A minibinder against a Roseobacteraceae serine protease

The starting design is a 79-residue minibinder that lays two helices and a strand against a serine protease from Roseobacteraceae. Every structure here, and every gain, loss or lack of change, is a computational estimate rather than a measurement.

Target sequence: MLFLLAWTLAVPAQGRVVTVEEGSGAGLLVHQGGNCYVILPTHLHRRSMDGIRLGSESAGGPIGTARIVHVAPDASDISLGVVRGGLEAACGDVWSGLPRALGDQIRPGTELMLRRPRQRVFEGRRLVVHSSGPDLVRLMPAAGERADLFGGTSGAVAFFGPTPVAMILQADGAAEALAIRMDTLRALVRQVLGEGTTTGLGDTGSTTARVAVPPPGDAVSLPPGDPLEAVQWSAHPVDGAVDPVAMLEGDGAWVFHLGEAPVHLTLRLSETDRLSRIRLRSAPGTGAAVPRRIGIVTDSSTDPARPRPSQIPAPEMTPDGEFELRLGERFAHTVTITIESSWGGGSPVRLDEVSID

Starting binder: MEFNSSKDLFLLLESILDDVDDTGEAVSRTVDMTIDDFAIFHSVFYNKAAPLYNAQKRIEWHPDDEDRVTLFVTVEPRQ

Folding the sequences together gives this model.
């Protein structure tokens, strides 16, 4: 009675995985909200936002193109594109099969089946979970498999039975791959695609303010015509250092004590405007510490009774004092920069440059 | 509708959110735009509406113009 072929069961493989750019990598199709989307690693399209070529899992199947509509701003290496062409009709409802939470399916030692393009056709490879983190997993070839995790492996999906559980982001030395967990990826995509019913909250990229405590401190109004309307900070400069206004003008470093409480710097723009990049710099080797953990919160509202904050995931500043955060289509009236820690845990801490564009 | 910059798409979204905040009820909009404008709107929507509201969007391709879509967007307060 149950003599159905494995690939004819309740979760068909058709319309799930696609080749990207004739097998340079792979992607996952998701039908959501009446549209077909492809999820793929950002490095597969880099600066190309249009005309991303997609091919079916099987030779001679439908094809399509993608227009990138979202590039995750954090270290996730995840992009989302809207799909057009023959693949729209073949875009199955994979969304209901994406796991909301993974457990035993992705523990160390679990065997998975990787579906990846090779020479523009898909093949299966057995993998085993080497280690599992909260968002990422390391996978390695199972016993008896070749150590050949190269080339078109990026974007390939690893399955536990019929369930997609991880997407490959990069292969380390052919014998290991770093992958994003599918429950993490699902949460990212859900935030981007939106749904009529929100059942899970507080995922990566949530705008629930984690450091939304208004900072006490000084505020300085700037003259009309300046791009900034006001500057506010929560820590006085140490003796001989300049305040943040002078620092912003290039007239010295803001040097301040960092205790248990984070230190805030808030820039208020003359009008709500688009931000594409935030850069910070701190000179090392001066006797003052370099900041380490940086918090970034933007708010697009000019009405204090109607805040619309957005917490932006940010990298640590490097030990040599470099920080750059590229932003997509972000609009802000205020930008709050929070110094949460320093390299070596030292104080005082210095900030030499802040630029916003 | 005519959009000359990403700020115009941000202001479109802001007008929807303002209506939601003012009424406390679901607001729906249907807007004709290019696929390029939709890509920008998608980013603005993700960065602002999706984190703070119950919001959803979809498009329909124009049958005679491969570069244009009709956007359907609905936003309501988070319950």

The binder's first helix sets F10 against target F331 and forms salt bridges to target R306 and R308. Its second helix covers a largely nonpolar patch around target V69 and V192, then continues to target E329 and R330. Its second strand runs past target N35 toward R84.

The first trial combines A55G and K57F in that strand. Binder A55 grazes target G194 and E195, while K57 hydrogen-bonds to the backbone of target L193. The variant is predicted to bind far worse, and cannot be placed reliably on the target. Glycine may loosen the strand, but this trial cannot separate the substitutions.

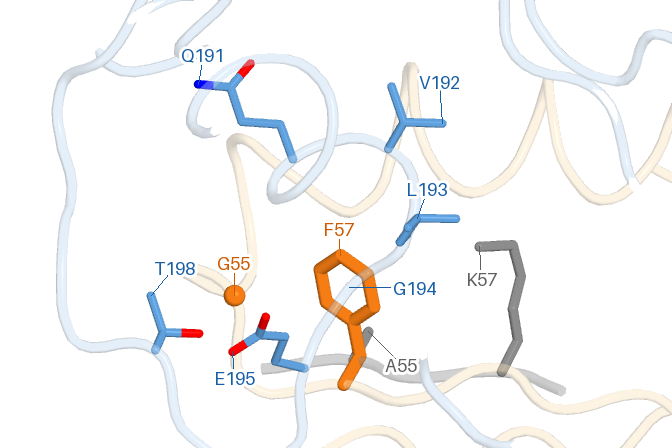
A55G and K57F, overlaid on the earlier pose near target L193, G194 and E195, with old side chains gray, new ones orange and target residues blue. Dashes in these pictures mark polar contacts in a single prediction; the discussion ignores those that don't recur across predictions.

The second trial pairs L12F with Y46F. Binder L12, in the first helix, has no lasting target contact; Y46, in the second, rests against target H70, Q191 and V192. Predicted affinity is higher, and the variant becomes the incumbent. F46 still meets Q191 and V192, while F12 stays off the interface. Shedding a hydroxyl may suit this partly nonpolar site, though F12 could contribute through the binder's fold.

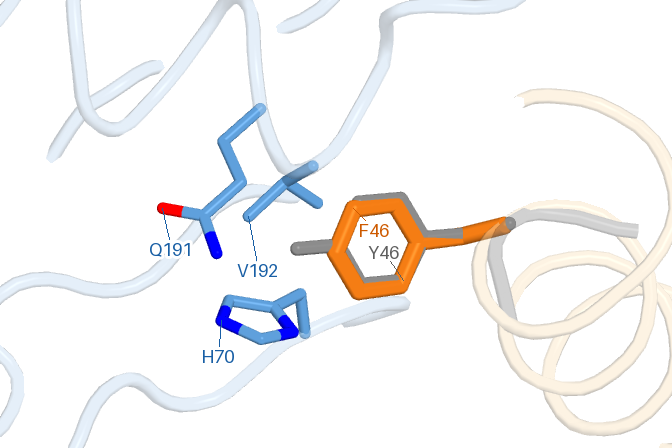
Y46F beside target H70, Q191 and V192.

The third trial makes K57F alone. In the incumbent, the lysine only brushes target G33, N35, Y37 and L193. This design is predicted to bind more tightly and is carried forward. F57 lies against target G194 and makes a backbone hydrogen bond to N35, and binder F45 also reaches G194. A ring probably fills this spot better than a flexible, charged chain. The result casts suspicion on A55G in the first trial, although the background differs.

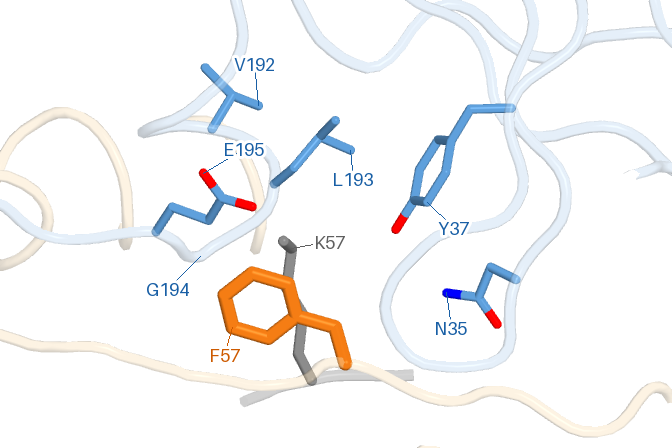
K57F among target N35, Y37, L193 and G194.

The fourth trial is L17V, in the first helix, where leucine leans on target R308 and hydrogen-bonds to it through the backbone. The substitution is computed to be strongly unfavorable. Valine still touches R308, but the hydrogen bond is gone, as is one from binder R78 to target P307. Being shorter and less suited to helices, valine may disturb how this segment sits.

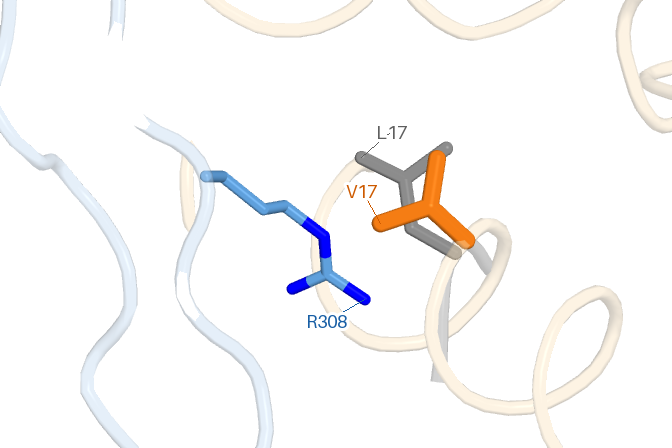
L17V next to target R308.

In the fifth trial, R78W replaces a binder loop arginine that hydrogen-bonds to the backbone of target P307 but lies near the like-charged R308. The variant scores below the incumbent. Tryptophan gives up the bond and only skims target T197, so relief from repulsion apparently does not cover the loss.

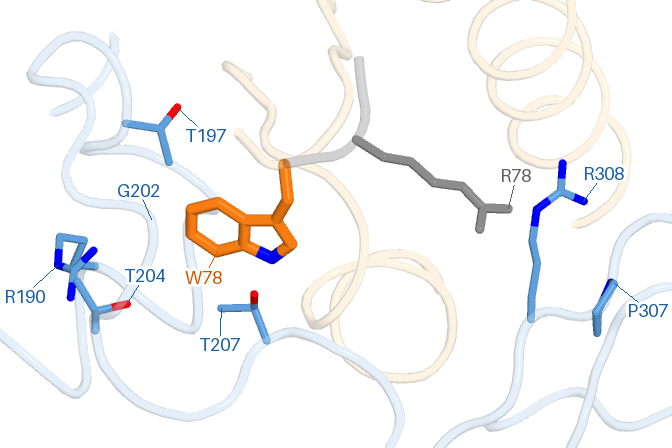
R78W with target T197, P307 and R308.

The sixth trial, L52V, shortens a binder loop residue that rests on target R308. Predicted affinity is essentially unchanged, and the incumbent stays. Valine has no persistent target contact, and binder R78 again loses its bond to P307. Neither interaction seems essential, which suggests that the lost bond does not fully explain the tryptophan result.

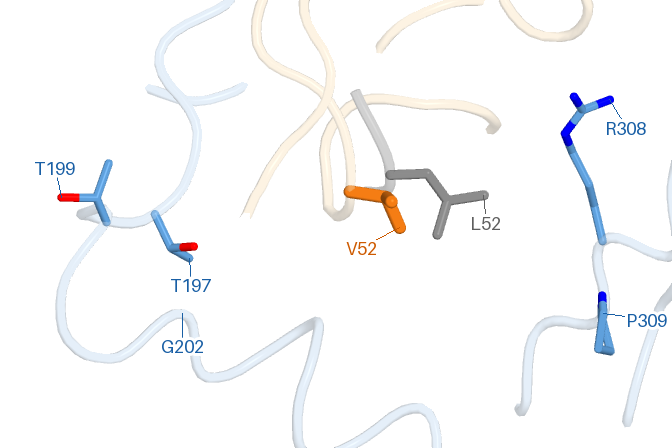
L52V near target R308 and P309.

The seventh trial joins D36E and E66W. Binder D36, in the second helix, forms a salt bridge with target R67 close to the acidic D50; loop residue E66 bonds through its backbone to target R84. The pair is predicted to bind worse. W66 keeps that bond and adds contact with R84, whereas E36 hardly reaches R67. The lost salt bridge is a plausible cause, though neither substitution is tested alone.

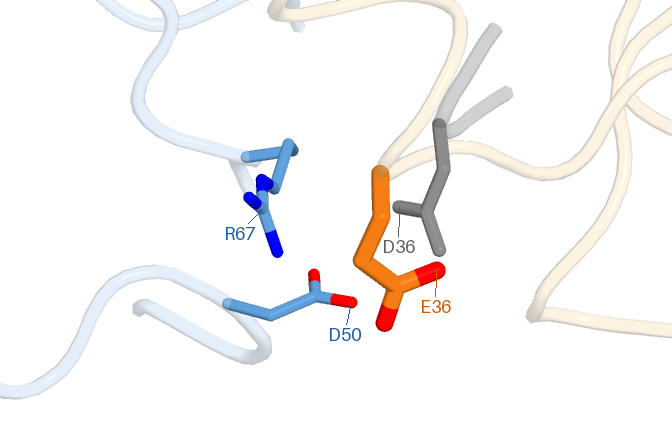
D36E beside target D50 and R67.

The eighth trial combines P51S and W61Y. Binder P51, in a loop, lightly touches target Q191 and T197, while W61, in the second strand, lies on target R84 and hydrogen-bonds to E88. Predicted affinity is much lower, and no dependable binding arrangement emerges. Losing proline's rigidity, tryptophan's broad ring or both could be responsible.

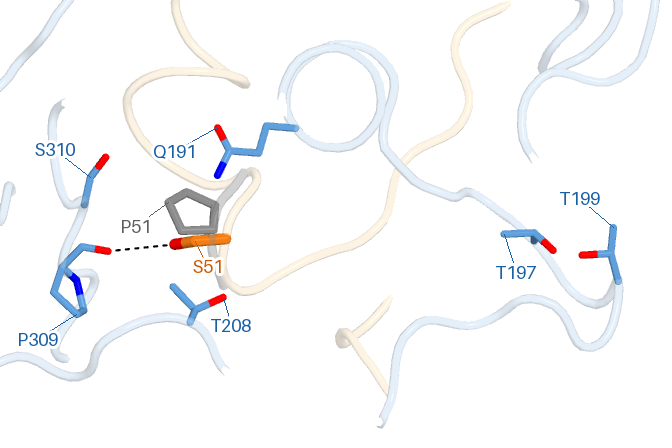
P51S near target Q191, T197 and P309.

The ninth trial makes N54D and W61F. Binder loop residue N54 hydrogen-bonds to the backbone of target G196, and W61 engages target R84 and E88 as before. This variant scores far below the incumbent. D54 makes only glancing contact with G194 and G196; F61 touches V82 and R84 but cannot bond to E88. Each substitution removes a hydrogen-bond donor, which may explain the drop. W61 is replaced in both this trial and the previous one, suggesting its importance without isolating it.

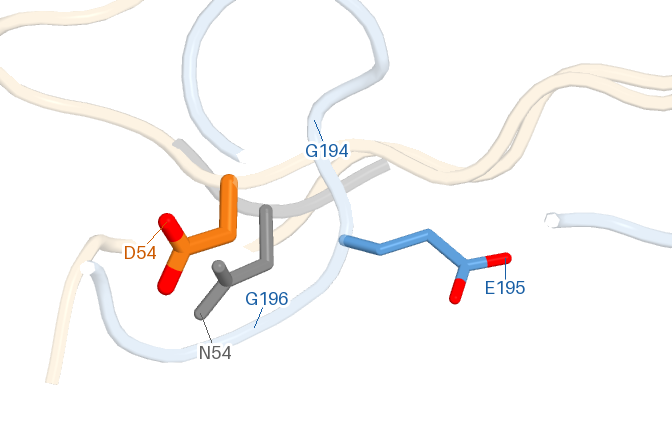
N54D beside target G194, E195 and G196.

The tenth trial couples L17V with N47D. Binder L17 sits on target R308; N47, in the second helix, contacts target E329 and R330 and bonds to the E329 backbone. The design is predicted to bind more weakly. V17 again lacks the backbone bond to R308, while D47 gains a salt bridge with R330 and a hydrogen bond to target S310. The loss is smaller than with L17V alone, so aspartate may partly compensate.

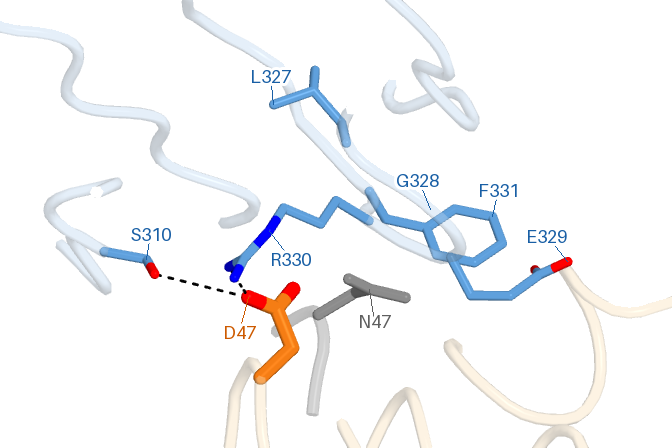
N47D among target S310, E329 and R330.

In the eleventh trial, E14Y alters a first-helix residue that only grazes target S300, S301, T302 and R308 in the incumbent. The change is computed to be highly unfavorable. Tyrosine bonds to S300 and presses against R308, but the binder shifts, and its K7, L17 and D18 lose contacts with target T272, R308 and R306, respectively. The bulky ring seems to gain local contact by displacing the helix.

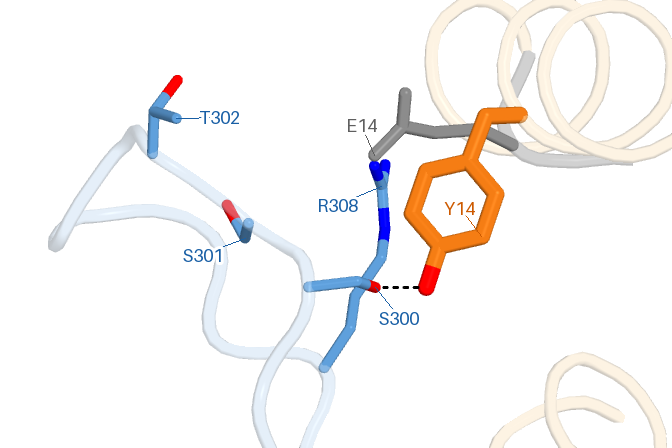
E14Y near target S300, T302 and R308.

The twelfth trial is K48N, in the second helix. The lysine hydrogen-bonds to target S300 but sits close to the positive R308. The variant is predicted to bind better and becomes the incumbent. Asparagine bonds to the backbone of target E329 and F331 and nestles against R330 and F331, while binder N47 gives up its own bond to E329. A short, neutral amide probably fits this backbone well while removing the repulsion.

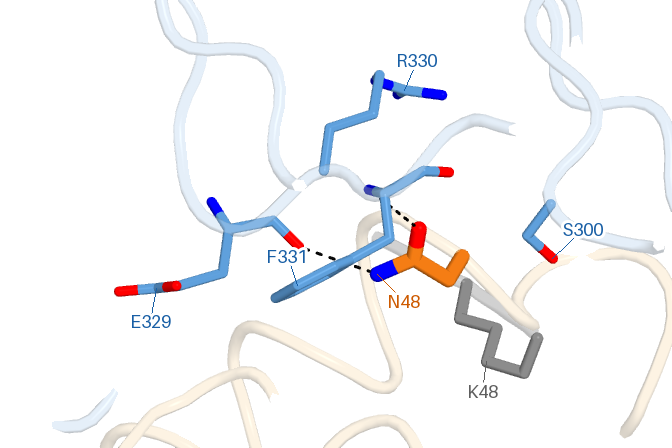
K48N with target S300, E329, R330 and F331.

The thirteenth trial, D22E, lengthens a first-helix residue that forms a salt bridge with target R306. The variant scores about level with the incumbent and is not kept. Glutamate scarcely touches R306, and binder D18 also loses its bridge there. These pairings may be too exposed to water to contribute much.

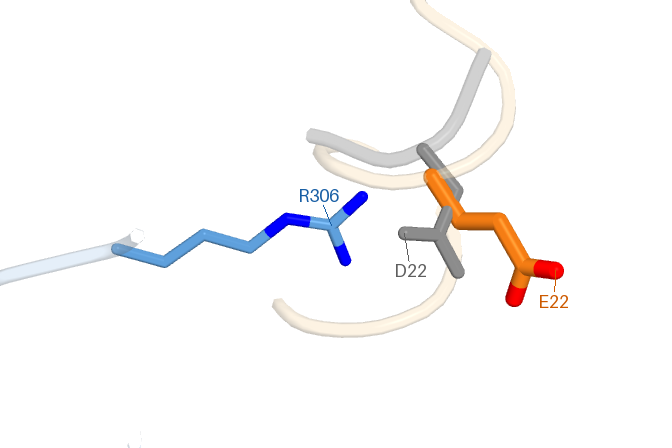
D22E next to target R306.

The fourteenth trial is E66A, at the binder loop residue whose backbone bonds to target R84. Predicted affinity hardly moves, so the incumbent stands. Alanine preserves the bond, consistent with a contact that needs no particular side chain.

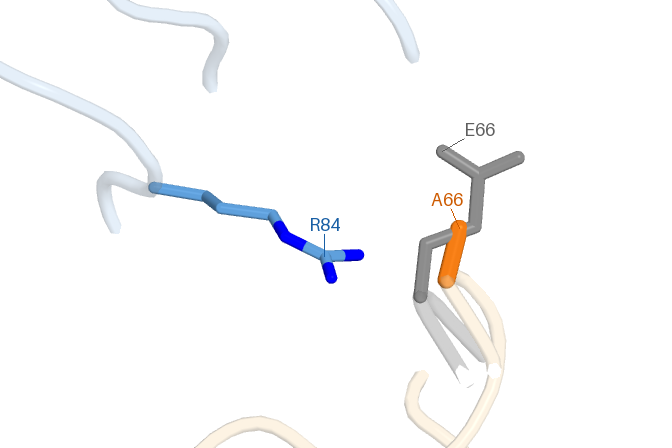
E66A beside target R84.

The fifteenth trial makes A50T, where the binder's loop alanine brushes target Q191 and S310. The substitution is computed to be neutral and is not retained. Threonine also only grazes Q191, and gains and losses elsewhere appear to cancel.

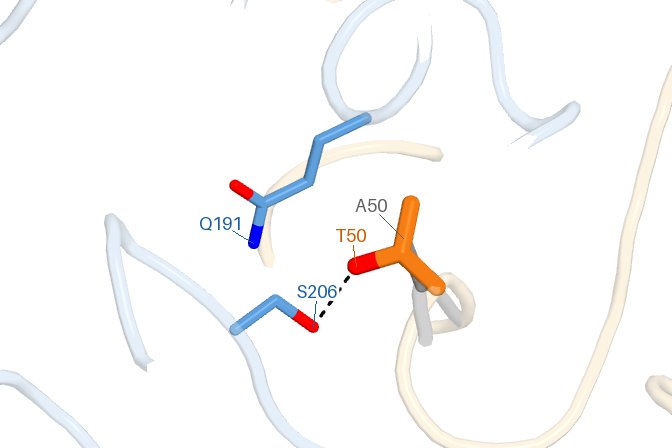
A50T near target Q191 and S206.

The best design overall carries L12F, Y46F, K48N and K57F. It is predicted to bind far better than the start, with a confidently modelled interface.

Final binder: MEFNSSKDLFLFLESILDDVDDTGEAVSRTVDMTIDDFAIFHSVFFNNAAPLYNAQFRIEWHPDDEDRVTLFVTVEPRQ

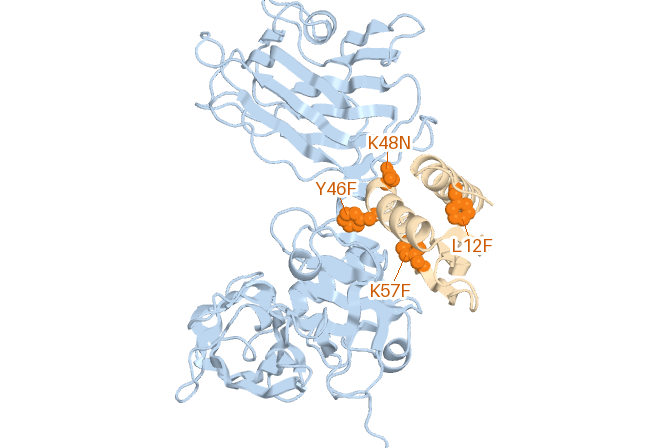
The final complex, with the target pale blue, the binder pale orange and side chains that differ from the start as orange spheres.

The predictions favor a binder that covers the target's nonpolar surface and satisfies its exposed backbone. The clearest preferences are phenylalanine at binder position 57, beside target L193 and G194; a small neutral amide at 48, against the target's E329 to F331 backbone; and leucine rather than valine at 17, on target R308. Phenylalanine at 46, over target Q191 and V192, is supported only together with F12.

The predictions also favor keeping binder R78 and, on evidence from paired substitutions, D36, P51, N54, A55 and W61. Binder positions 22, 50, 52 and 66 tolerate the replacements tried. The changes to avoid are a bulky ring at 14 or 78, a return to positive charge at 48, and probably glycine in the contacting strand.